The last residue of the target, an HPr-rel-A system PqqD family peptide chaperone, is a phenylalanine, and the starting antibody Fv surrounds it with side chains from both chains. All structures and outcomes here come from comparing computed models, not from measurements.

Target sequence: MERVEAELFTDGGNDAVVRLPGRNFPGVLIQGDTLSILRTDVAELIELCAAGDLEEARHAASLLHADLDEKLLRYTDALDAHGIRRPFF

Starting Fv: VH: QVQLLESGGGLVQPGRSLRLSCAASGFSLRDYVMHWVRQPPGKGLEWVSGSDESGVVIVYADSVKGRFTISRDSAKNSLHLQMNSLRVEDTALYYCAKQIEYDYGDDDYPMAIDIWGQGTMVTVSS VL: AIRMTQSPSSLSASVGDRVTITCRASQSIGIDLNWYQQKPGKAPNLLIYAASRLQSGVPSRFSGSGSGTDFTLTISSLQPEDFATYYCQQSFSRPYTFGGGTKVEIK

Numbering is sequential along each chain. That phenylalanine is target F89, and nearby target R85 meets both CDR-H3 and the light chain. Each variant is compared with the parent sequence, the best design so far, which changes only when a variant beats it.

## Variant 1: heavy-chain Y109N + light-chain D32Y

Y109, in CDR-H3, rests against target P87 and makes a backbone hydrogen bond to target R85. D32, in CDR-L1, salt-bridges that arginine. Predicted binding is essentially unchanged. N109 keeps the backbone bond, Y32 lies against R85 without a salt bridge, and heavy-chain M111 picks up target P87 and F88, so gains may offset losses.

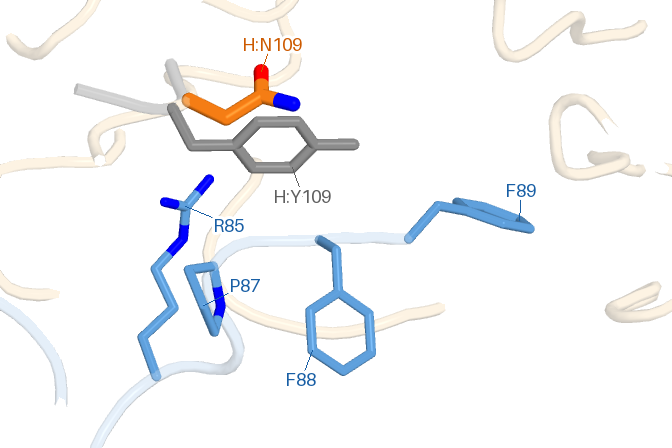
Heavy-chain Y109N, with the old side chain gray, the new one orange, and target R85, P87, F88 and F89 blue. The close-ups each come from a single predicted structure, whose polar contacts are dashed; only those that persist from model to model count as bonds in the text.

## Variant 2: heavy-chain Y109N + light-chain F92W

Y109 again starts beside target R85 and P87, while F92, in CDR-L3, leans on R85. The variant is predicted to bind about as well as the parent sequence. N109 adds a hydrogen bond to the P87 backbone, and the larger W92 reaches target G83, apparently without net benefit.

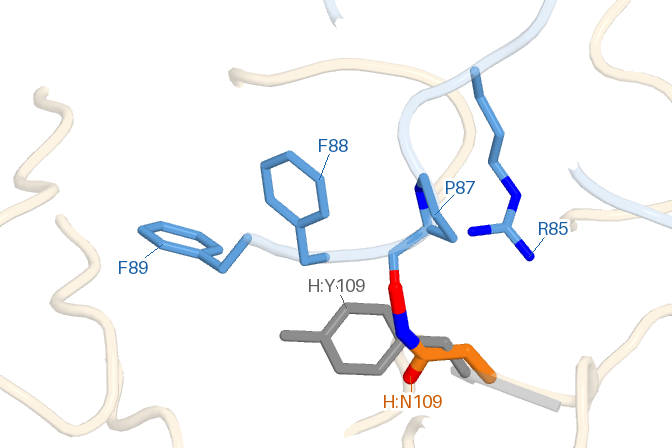
Heavy-chain Y109N beside target R85, P87, F88 and F89.

## Variant 3: heavy-chain S51P + light-chain D32S

S51, in CDR-H2, only grazes target F89, and D32 pairs with target R85. These swaps are predicted to impair binding severely. No reliable pose emerges. Proline may distort the backbone near F89, and serine cannot supply the salt bridge, so either could be responsible.

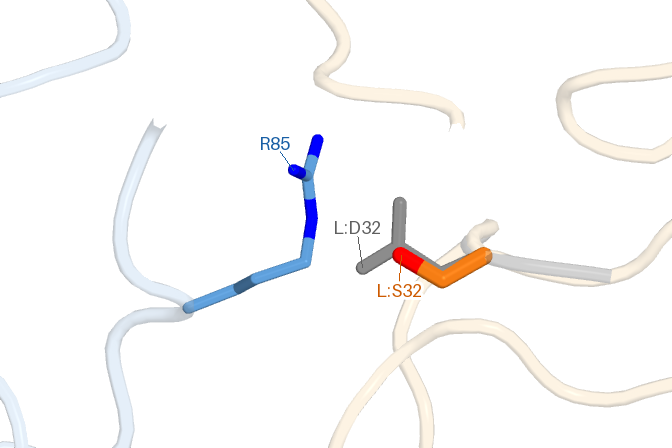
Light-chain D32S laid onto the earlier pose, with target R85.

## Variant 4: heavy-chain S51P + light-chain S91T

S51 has only marginal contact with target F89, as does S91, in CDR-L3, with target R85. This variant is predicted to bind far worse and cannot be placed confidently. The recurring proline is the natural suspect, although it is not tested alone.

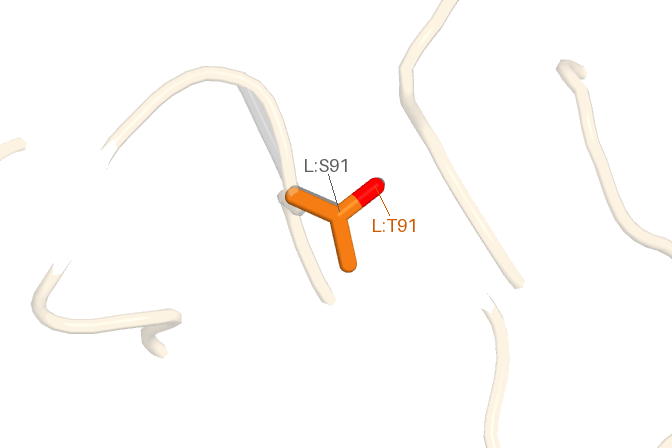
Light-chain S91T laid onto the earlier pose, with no target residue close enough to draw.

## Variant 5: heavy-chain D106S + Y109P

In CDR-H3, D106 has no consistent target contact, while Y109 meets target R85 and P87. Predicted binding stays level. P109 nestles against target F25 and P87 and keeps the backbone bond to R85, which needs no particular side chain. Heavy-chain D108 gains a salt bridge to R85, but the added contacts bring no evident advantage.

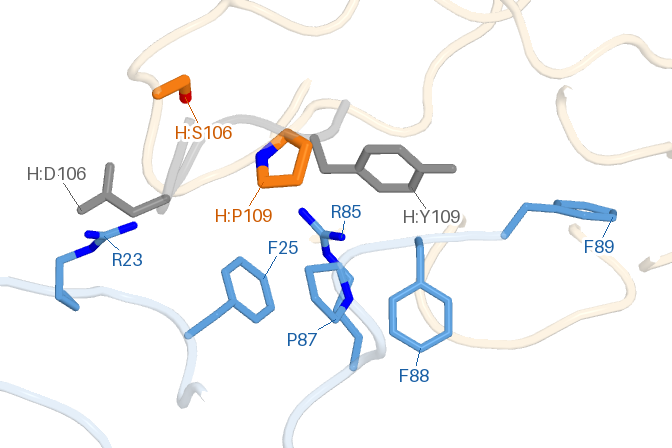
Heavy-chain D106S + Y109P near target R23, F25, R85 and P87.

## Variant 6: light-chain D32Y + S91E

D32 supplies the salt bridge to target R85, which S91 hardly reaches. The pair is predicted to improve binding and enters the parent sequence.

E91 now makes a salt bridge and a backbone hydrogen bond to R85, Y32 lies against it, and heavy-chain D108 gains hydrogen bonds to target N24 and R85. Arginine's flat, charged end suits both aromatic and acidic neighbours. D32Y brings no net gain in variant 1, which suggests that the relocated acid matters, though that comparison also involves a heavy-chain swap.

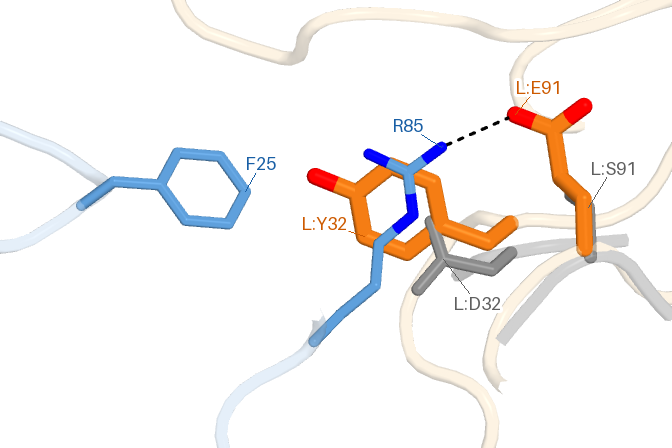
Light-chain D32Y + S91E with target F25 and R85.

## Variant 7: heavy-chain V56E + Y109N

V56, in CDR-H2, now touches H65 on a target helix, and Y109 contacts target F25, P87 and R85. The variant is predicted to bind better, so both swaps carry forward. E56 adds a hydrogen bond to H65 despite lying near negatively charged target D69, while N109 keeps the tyrosine's contacts. The new bond is a plausible cause, but neither swap is isolated.

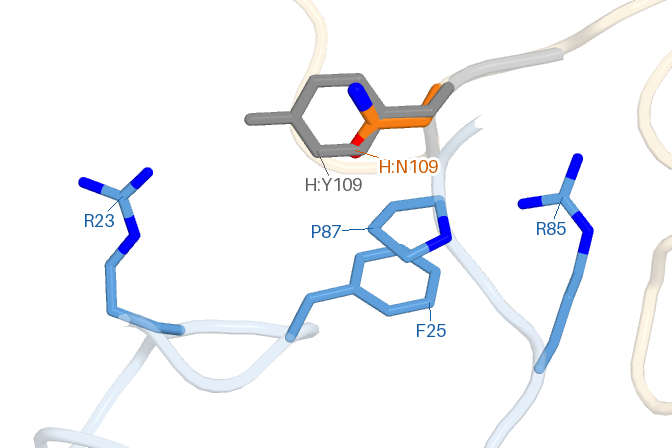
Heavy-chain Y109N among target R23, F25, R85 and P87.

## Variant 8: heavy-chain E56P + light-chain Y32N

E56 hydrogen-bonds to target H65, and Y32 flanks target R85. Replacing them is predicted to impair binding greatly. P56 almost loses H65, while N32 still touches R85 and adds a hydrogen bond. That probably cannot repay the lost H65 bond, the missing ring or any strain from proline.

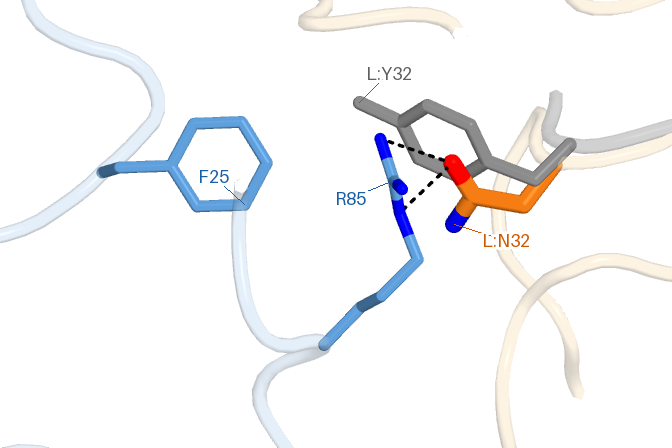
Light-chain Y32N with target F25 and R85.

## Variant 9: heavy-chain G50K + light-chain F92Y

G50, in CDR-H2, sits just within reach of target F89, and F92 rests on target R85. The result is predicted to bind much worse, with no trustworthy pose. Lysine crowding the F89 pocket seems a likelier cause than tyrosine's extra hydroxyl.

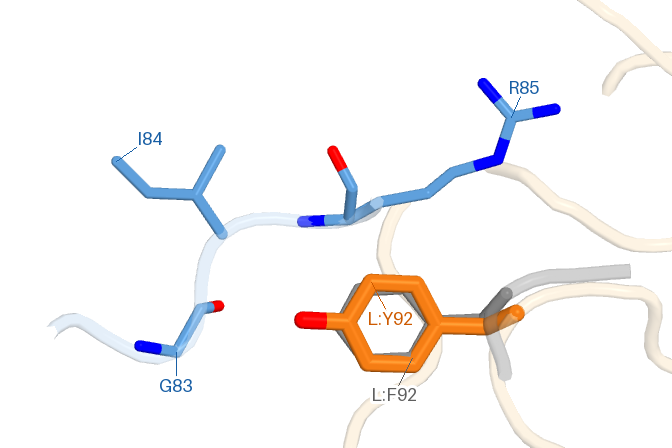
Light-chain F92Y laid onto the earlier pose, with target G83, I84 and R85.

## Variant 10: heavy-chain V33I + D52E

V33, in CDR-H1, lines the pocket for target F89, which D52, in CDR-H2, now only brushes. Enlarging both is predicted to impair binding. Both new side chains touch F89, but heavy-chain framework W47 loses it, suggesting that added bulk nudges the ring out of its seat.

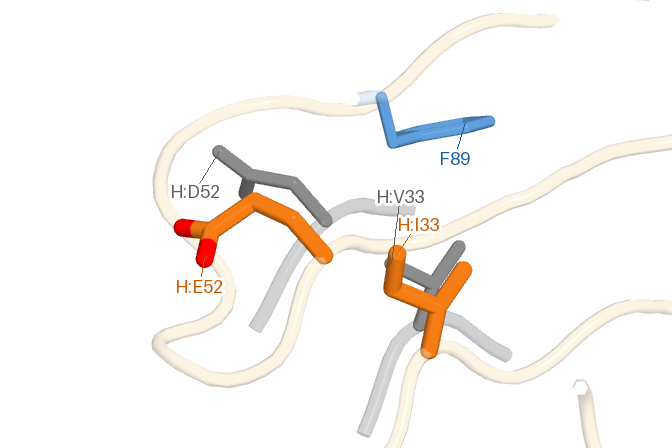
Heavy-chain V33I + D52E around target F89.

## Variant 11: heavy-chain V57T + light-chain Y96H

V57, in CDR-H2, and Y96, in CDR-L3, both press against target F89. This variant is predicted to bind better and becomes the parent sequence. T57 and H96 touch F89 too, so the contacts leave the gain unexplained. The smaller histidine may allow a more comfortable fit.

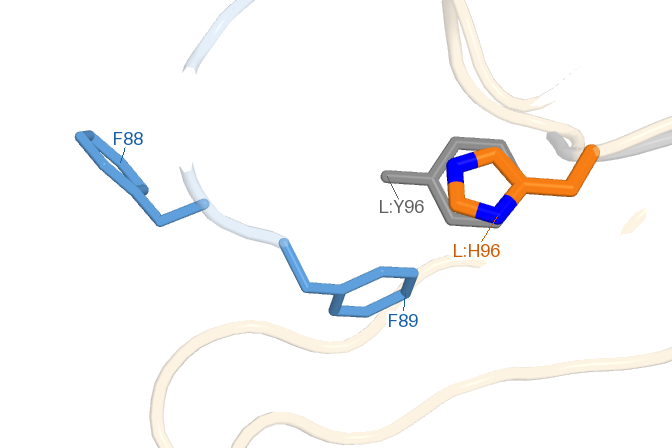
Light-chain Y96H beside target F88 and F89.

## Variant 12: heavy-chain E56D + N109D

E56 both rests on and hydrogen-bonds to target H65, while N109 meets target F25, P87 and R85. The aspartate version is predicted to bind worse. The shorter D56 keeps the bond but loses the packing, and D109 retains its contacts. Reduced reach, or a charge beside nonpolar residues, could account for the decline.

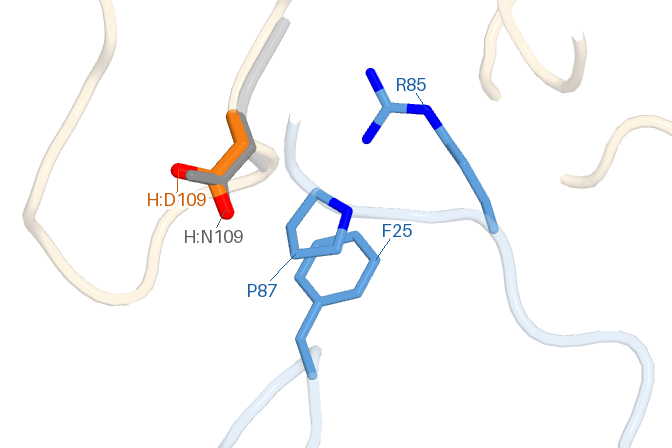
Heavy-chain N109D with target F25, R85 and P87.

## Variant 13: heavy-chain G50W + light-chain E91R

G50 borders target F89, and E91 salt-bridges target R85. Together the swaps are predicted to impair binding sharply. There is no dependable pose, but tryptophan probably overfills the pocket, and R91 would put a positive charge against R85.

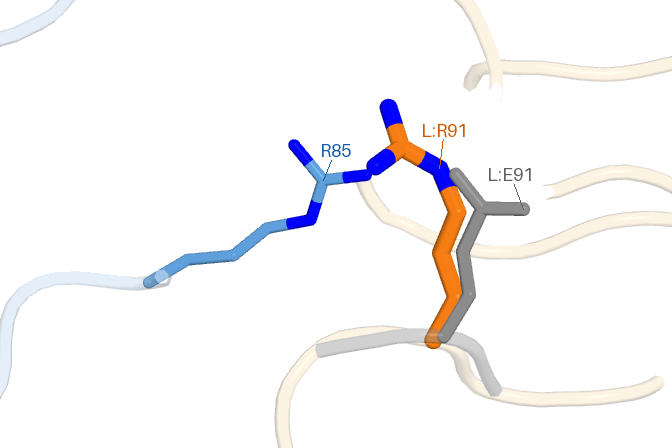
Light-chain E91R laid onto the earlier pose, with target R85.

## Variant 14: light-chain Y32E + F92S

Both original rings lie against target R85. Without them, the Fv is predicted to bind worse. E32 forms a salt bridge to R85, but S92 scarcely reaches it. The lost aromatic packing seems to outweigh both that bridge and new CDR-H3 contacts with target R23, F88 and F89.

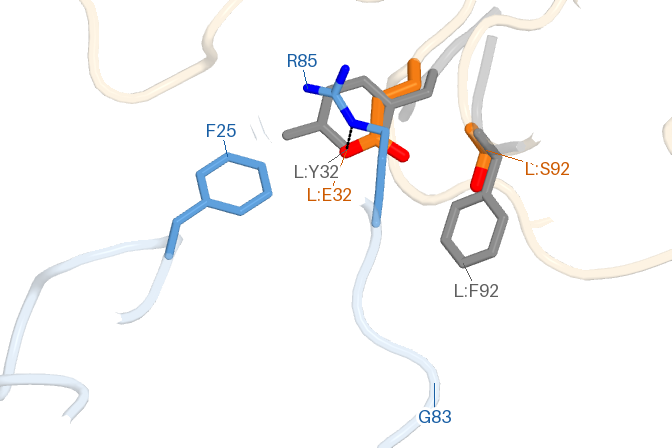
Light-chain Y32E + F92S with target F25, G83 and R85.

## Variant 15: heavy-chain T57M + light-chain H96E

T57 and H96 both contact target F89. The swaps are predicted to impair binding. M57 stays against the ring, whereas E96 nearly loses it. An acid is probably a poor wall for this pocket, though methionine's length may also contribute.

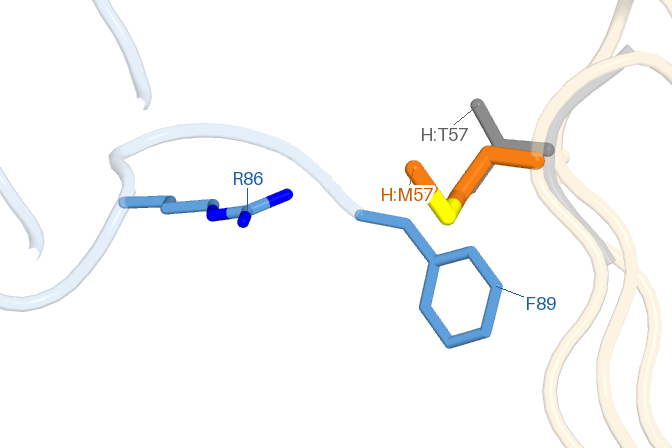
Heavy-chain T57M near target R86 and F89.

## What the predictions favor

The best design is variant 11, carrying heavy-chain V56E + V57T + Y109N and light-chain D32Y + S91E + Y96H. It is predicted to bind far better than the start, with moderate confidence in the modelled interface.

Final Fv: VH: QVQLLESGGGLVQPGRSLRLSCAASGFSLRDYVMHWVRQPPGKGLEWVSGSDESGETIVYADSVKGRFTISRDSAKNSLHLQMNSLRVEDTALYYCAKQIEYDYGDDDNPMAIDIWGQGTMVTVSS VL: AIRMTQSPSSLSASVGDRVTITCRASQSIGIYLNWYQQKPGKAPNLLIYAASRLQSGVPSRFSGSGSGTDFTLTISSLQPEDFATYYCQQEFSRPHTFGGGTKVEIK

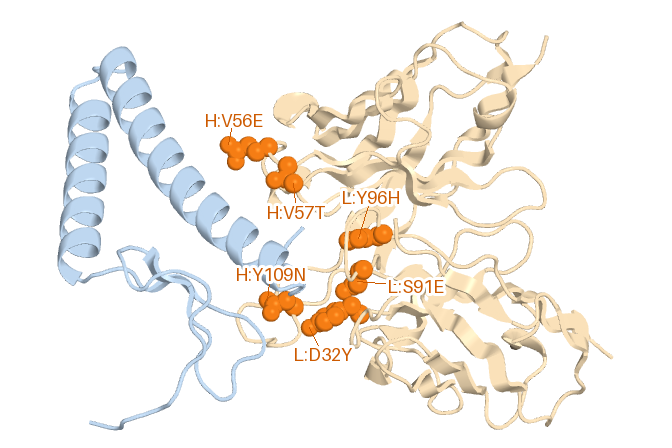
The final complex, with the target pale blue, the binder pale orange and the changed side chains as orange spheres.

Around target F89, the predictions favor a snug pocket of heavy-chain V33, H35, W47, T57, V59 and M111 with light-chain R94 and H96. For target R85, they favor an acid at light-chain 91 with aromatic rings at 32 and 92. Glutamate at heavy-chain 56 suits target H65, while heavy-chain 109 holds R85 through its backbone and tolerates several uncharged side chains.

Because the swaps come in pairs, the warnings are inferences. Avoid extra bulk at heavy-chain 33, 50 and 52, proline at heavy-chain 51 or 56, a positive charge at light-chain 91, an acid at light-chain 96, and loss of the rings beside R85.